# Fitting a nanobody to CutA

How can a binder grip a surface that mixes exposed aromatic rings with many charged groups? Burying a ring is generally favorable, but a charge stripped of water needs a partner. That is the problem at this site on CutA, a divalent-cation tolerance protein from Actinomycetes.

Target sequence: MCDDVQPTAAEFVTVQTTVEDEPQAERLAAALLDAGLGACVQVSAVRSFYRWKGEVHDDPEQLLTVKTTAAAVPGIKELLTRDHPYEEPELIVQPILDGSPGYLGWVRENTIAPA

Starting nanobody: QVQLVESGGGLVQPGGSLRLSCAASGSDFSYYPMGWYRQAPGKQRELVAHIRSSGKTYYADSVKGRFTISRDNAKNTVYLQMNSLKPEDTAVYYCNEAKPLFPGGPYDDDLKPLSWGQGTQVTVSS

In silico complex, binder last:
């Protein structure tokens, strides 16, 4: 049962992106779920501090965290290119190193299989 | 395709006021920034004002304090209230829908234009 294997590419990942407000977050989350590209999309309020054209900005944004599989990532990239409200949005993929088997199994069951 | 139709332009005396309207159809109006640009004869089209989905606004320095942009998402309409008009405000005014590059600033090159209206003429003279 316990197997000592070399690390491989993560099966499960989170994908993070940001939008300007709650209506944008809700619409994008619905699109991701309807396409089967994630089992869960969590939305949290953040404050983004960044430098742009010599000035420091402080903007409220909404962070979406998608609980999904590595196999769904190409589809998520395509959807965000098409439907994201920004032309050059944040798109960061982070591996899920470990999790409860029931939860990760649920993520797999609720994310589309690769074509 | 989104369609944008401007109205409210006309002839007005210096110091007067006009309210421009831009009705949008076939678009997700509340999703993208909307803006007003103007072009005087022989000049480049310039950004006058824009308003983000959040309600955040930007104004060119030449119109700050005199012009106010607003949006009514229920009517899919953006407005430009122009007060204390000057002869220098004479131009064709265009409504625009644009996609922001990212959360970035209010500058014209921070926006990717998606659609334009046909324009409405504003003339400020005696």
């Amino acid at each position: 049962m316990c197997d000592d294997v070399q690390p491989t590419a993560a099966e499960f990942v989170t994908v993070q992106t940001t939008v300007e407000d709650e209506p944008q977050a809700e619409r994008l989350a619905a699109a991701l779920l309807d396409a089967g590209l994630g089992a869960c999309v969590q939305v949290s309020a953040v404050r983004s501090f960044y430098r742009w054209k010599g000035e420091v900005h402080d903007d409220p944004e909404q962070l979406l965290t998608v609980k999904t599989t590595a196999a769904a990532v190409p589809g998520i990239k395509e959807l965000l290119t098409r439907d994201h409200p920004y032309e050059e949005p944040e798109l960061i993929v982070q591996p899920i190193l470990d999790g409860s088997p029931g939860y990760l199994g649920w993520v797999r069951e609720n994310t589309i299989a690769p074509a | 395709q989104v369609q944008l139709v401007e109205s409210g332009g006309g002839l007005v005396q210096p110091g007067g006021s006009l309210r421009l309207s831009c009705a949008a159809s076939g678009s997700d109006f509340s999703y993208y920034p909307m803006g007003w640009y103007r072009q005087a004869p022989g000049k480049q089209r310039e950004l006058v004002a824009h308003i983000r989905s959040s309600g955040k606004t930007y104004y060119a320095d030449s119109v700050k304090g005199r012009f106010t942009i607003s949006r009514d998402n229920a009517k899919n309409t953006v407005y430009l209230q122009m007060n204390s008009l000057k002869p220098e405000d004479t131009a064709v005014y265009y409504c625009n829908e644009a996609k922001p590059l990212f959360p970035g600033g209010p500058y014209d090159d921070d926006l990717k234009p998606l659609s334009w209206g046909q324009g409405t003429q504003v003339t400020v003279s005696s």

Every structure and outcome here is computed, not measured. Binder residues go by position, numbered sequentially, while names such as E20 always denote target residues. The parent is the best design so far.

## Trial 1

What follows from S to Y at position 53 and K to H at position 112? The serine hydrogen-bonds to E20, D21 and Q24, and the lysine forms a salt bridge with E87.

The pair is predicted to be damaging. No reliable pose emerges, but tyrosine may crowd a small polar niche, and histidine is usually uncharged.

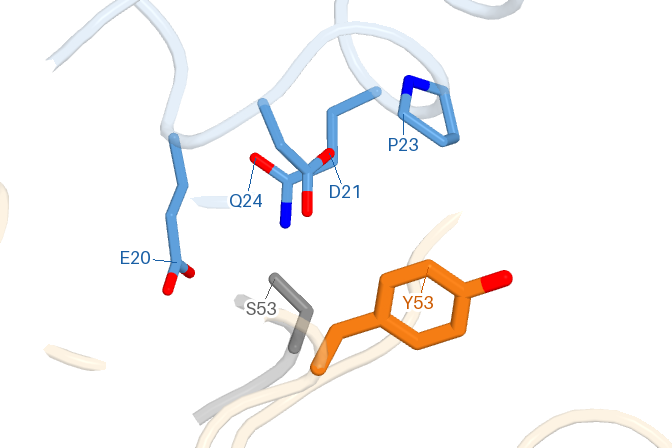
S to Y at position 53 near E20, D21 and Q24, with old side chains gray, new ones orange and target residues blue. Only one of the repeated predictions is pictured each time, with dashes for its possible hydrogen bonds; the text follows the consensus of the predictions, so the two can differ.

## Trial 2

How do F to K at position 102, P to Y at 103 and D to P at 109 fare? In CDR3, phenylalanine rests against Y50 and W52, proline meets Y50, E61 and Y86, and aspartate pairs with K53.

Prediction marks them as harmful. The binder's placement is uncertain, though moving a proline could reshape the loop.

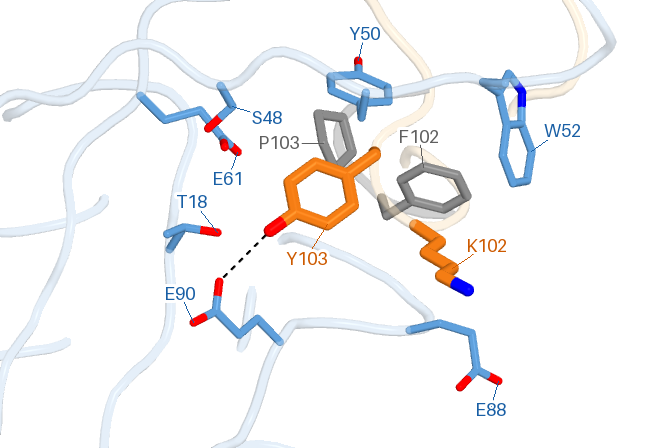
The swaps at positions 102 and 103 near Y50, W52 and E61.

## Trial 3

What about D to M at position 28, S to V at 54 and L to Y at 101? Aspartate pairs with R27, serine hydrogen-bonds to E20, and leucine contacts E87 and E88.

This set is predicted to be damaging and yields no trustworthy pose. Removing two polar partners may contribute.

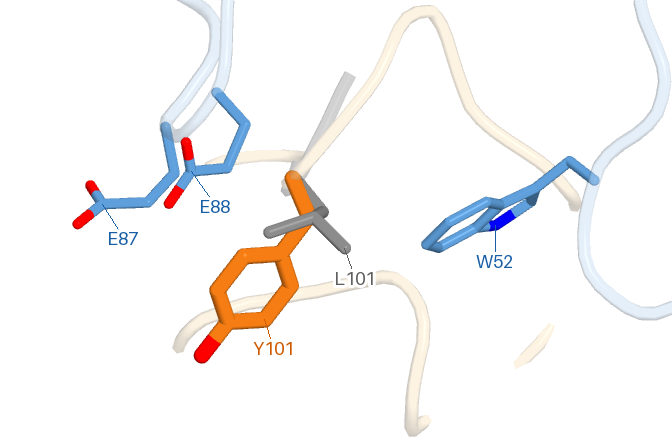
L to Y at position 101 near W52, E87 and E88.

## Trial 4

What happens with Y to H at position 31, K to M at 99 and D to Y at 109? The CDR1 tyrosine lies against Q24, R27 and P85 and hydrogen-bonds to the D83 backbone. Lysine runs along H84 to E87, pairing with the latter, and aspartate pairs with K53.

A harmful effect is predicted. The complex cannot be modelled confidently, but giving up two salt bridges is a plausible cost.

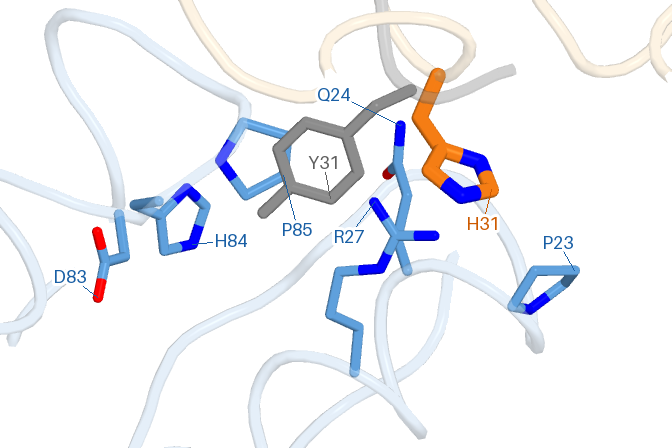
Y to H at position 31, overlaid on the parent's pose near Q24, R27 and P85.

## Trial 5

How does the binder respond to F to G at position 102 and Y to D at 107? These rings lie against Y50 and W52, and against K53, respectively.

The swaps are predicted to be advantageous, giving a new parent. Glycine only grazes Y86, and aspartate only grazes K53. The contacts do not explain the gain, though glycine may let the loop settle differently.

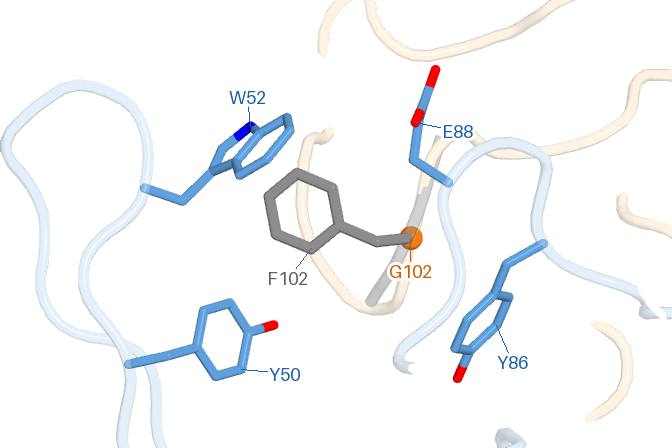
F to G at position 102 near Y50, W52 and Y86.

## Trial 6

What comes of P to R at position 103, G to S at 105 and P to E at 106? The first proline contacts Y50, E61 and Y86, glycine brushes W52, and the second proline has no steady partner.

Together they are predicted to be helpful and are carried forward. Arginine keeps the packing, hydrogen-bonds to Y50 through its backbone and forms salt bridges with E61 and E90. Serine still brushes W52, while glutamate sits near the like-charged E55. Matching the acidic patch probably drives the gain, although arginine is not tested alone.

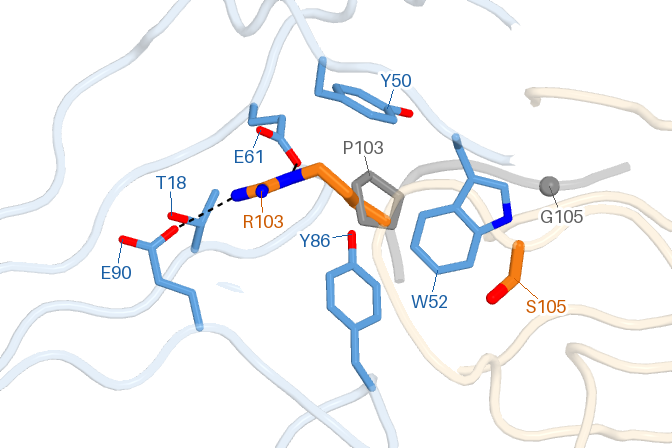
The swaps at positions 103 and 105 near W52, E61 and E90.

## Trial 7

Where do Y to M at position 31, P to L at 100 and D to E at 109 lead? Tyrosine contacts Q24, R27, D83 and P85, proline meets Y86 and the E87 backbone, and aspartate scarcely reaches K53.

The combination is predicted to be damaging. Methionine reaches L28, leucine adds a backbone bond to P85, and glutamate pairs with K53. These may not offset losing the tyrosine's D83 bond and position 99's hold on Y86 and E87.

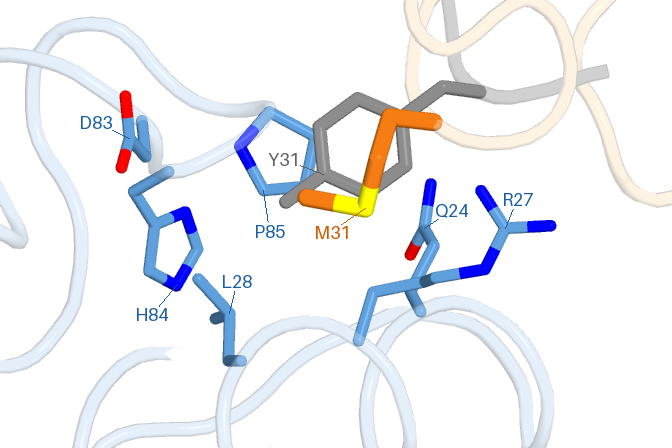
Y to M at position 31 near Q24, L28 and D83.

## Trial 8

What if Y to M at position 31 accompanies K to R at 112? Tyrosine has the same contacts, and lysine pairs with E87.

The pair is predicted to be tolerated, without gain, so the parent stays. Methionine retains Q24 and P85 contacts, and arginine preserves the salt bridge, suggesting that neither original side chain is essential.

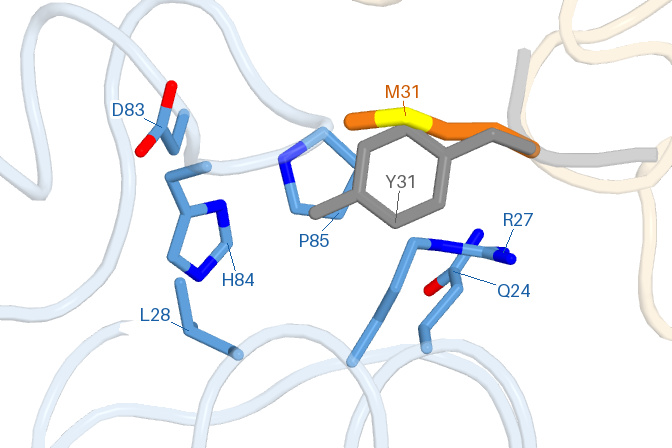
Y to M at position 31 near Q24, R27 and P85.

## Trial 9

How do Y to W at position 31, G to M at 102 and E to M at 106 compare? Tyrosine occupies its usual patch, glycine skims W52 and Y86, and glutamate neighbors E55.

They are predicted to be harmful. Tryptophan adds H84, position 102 packs against W52 and E88, and position 106 has no lasting contact. Position 101 loses W52, so bulk at 102 may displace useful packing.

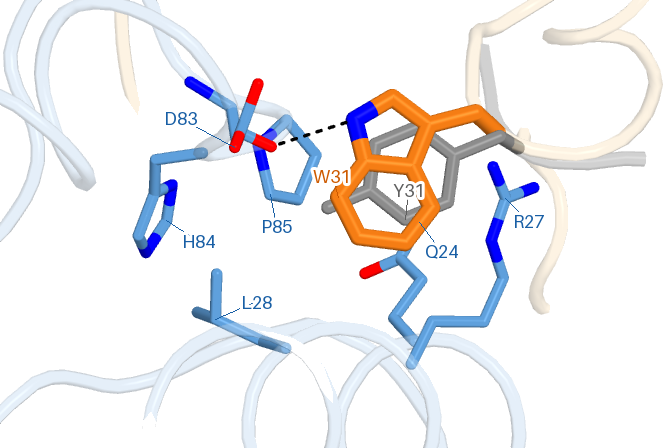
Y to W at position 31 near R27, H84 and P85.

## Trial 10

What results from S to N at position 30, D to E at 109 and K to R at 112? Serine has no steady partner, aspartate brushes K53, and lysine pairs with E87.

This trio is predicted to be advantageous and becomes the parent. Asparagine stays free, glutamate bridges to K53, and arginine keeps E87, although position 99 loses its salt bridge there. Longer reach may help, but the glutamate also appears in trial 7's setback, so credit is uncertain.

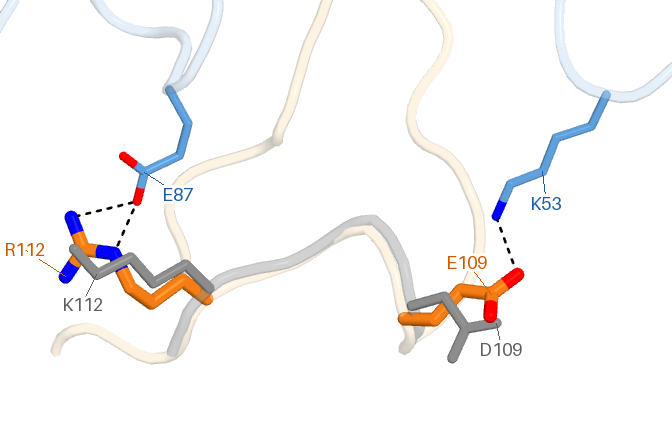
The swaps at positions 109 and 112 beside K53 and E87.

## Trial 11

What do Y to M at position 31, A to I at 98 and P to L at 100 do? Tyrosine contacts Q24, R27, D83 and P85, alanine has no stable contact, and proline meets Y86 and E87.

The predicted effect is damaging. Methionine and leucine contact the target as in trial 7, and isoleucine finds no partner. Position 107 loses a salt bridge with K53, perhaps reflecting a shifted loop.

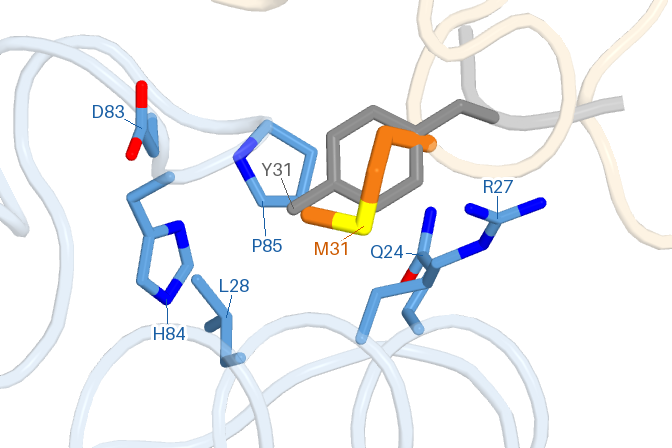
Y to M at position 31 near R27, L28 and P85.

## Trial 12

And T to A at position 57 with P to L at 100? Threonine has no regular target contact, while proline meets Y86 and E87.

These swaps are predicted to be harmful. Alanine stays free and leucine keeps proline's contacts, but position 32 loses P85. The contacts offer no clear cause.

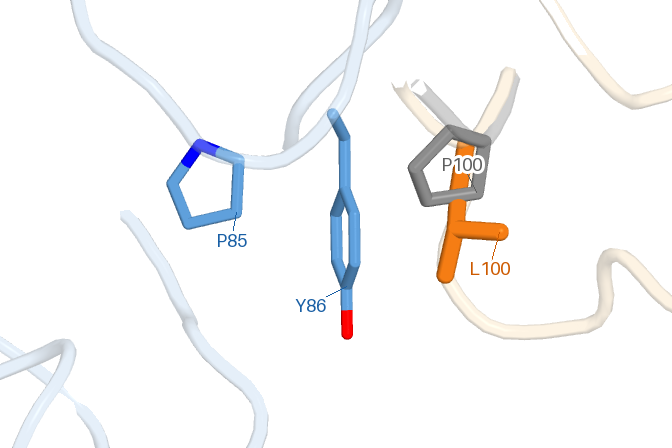
P to L at position 100 beside P85 and Y86.

## Trial 13

What happens when Y to M at position 31 and P to L at 100 join D to E at 108? Tyrosine and proline start as in trial 11, and aspartate has no steady partner.

The set is predicted to be harmless but no better, leaving the parent in place. Methionine reaches L28, leucine bonds to the P85 backbone, and glutamate stays free. New hydrogen bonds to the backbone of T81 through D83 may balance CDR2's losses at E20 and D59.

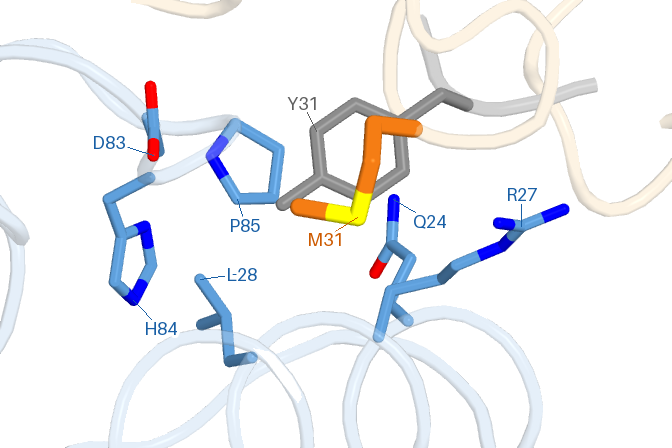
Y to M at position 31 near L28, D83 and P85.

## Trial 14

How about S to G at position 54, G to N at 104 and E to F at 106? Serine hydrogen-bonds to E20, glycine's backbone bonds to W52, and glutamate lies near E55.

The prediction is severely damaging. Position 54 trades E20 for D21, asparagine packs against Y50 and W52, and phenylalanine finds no partner. Positions 101 and 110 lose W52 and position 100 loses Y86, suggesting a distorted CDR3.

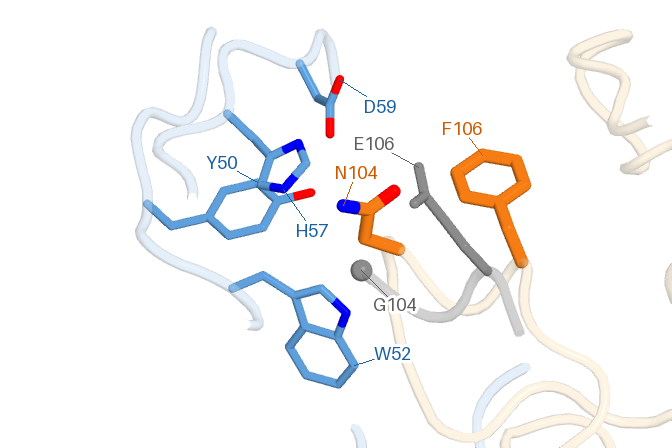
The swaps at positions 104 and 106 near Y50, W52 and H57.

## Trial 15

What follows from K to P at position 99, L to I at 101 and D to I at 110? Lysine contacts H84 through E87, and leucine touches W52 and bonds to E87 and E88 through its backbone. Aspartate engages W52 and K53.

They are predicted to be very harmful, and no dependable pose remains. Proline and branched isoleucine could disrupt the backbone pairing, while position 110 gives up its charge.

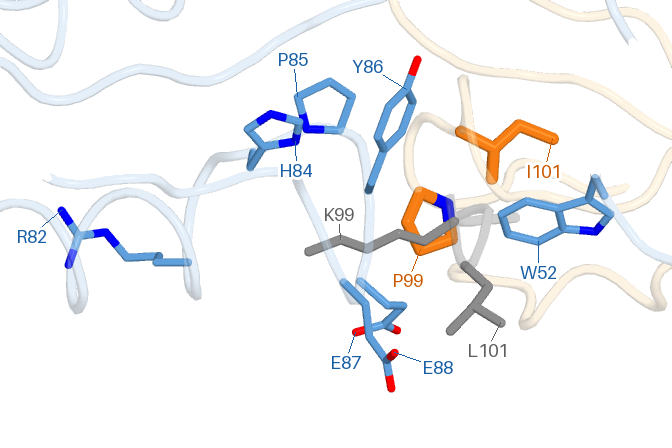
The swaps at positions 99 and 101, overlaid on the parent's pose near W52, Y86 and E87.

## What this target wants

The best design comes from trial 10 and includes the swaps of trials 5 and 6. It is predicted to be far better than the start, with a moderately confident interface.

Final nanobody: QVQLVESGGGLVQPGGSLRLSCAASGSDFNYYPMGWYRQAPGKQRELVAHIRSSGKTYYADSVKGRFTISRDNAKNTVYLQMNSLKPEDTAVYYCNEAKPLGRGSEDDEDLRPLSWGQGTQVTVSS

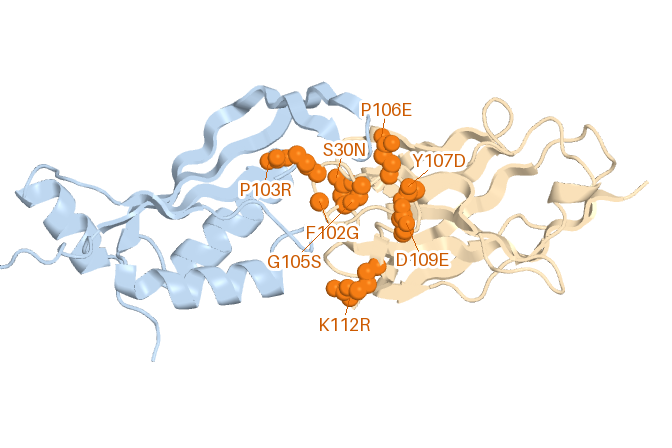
The final complex, with the target pale blue, the binder pale orange and changed side chains as orange spheres.

The predictions favor matched charges: arginine at position 103 for E61 and E90, a cation at 112 for E87, and acids at 107, 109 and 110 around K53. Lysine, proline and leucine at 99 to 101 follow the target's H84 to E88 loop, with glycines at 102 and 104 beyond them. Aspartate at 28 meets R27, and tyrosine at 31 covers Q24 and P85, though methionine can be tolerated. CDR2 holds E20 with arginine at 52 and small serines at 53 and 54.

Since swaps come in groups, individual preferences remain inferences. The predictions argue against bulk at 53, 102 or 104, against replacing polar partners with hydrophobic side chains, and against assuming that more contact means a better design.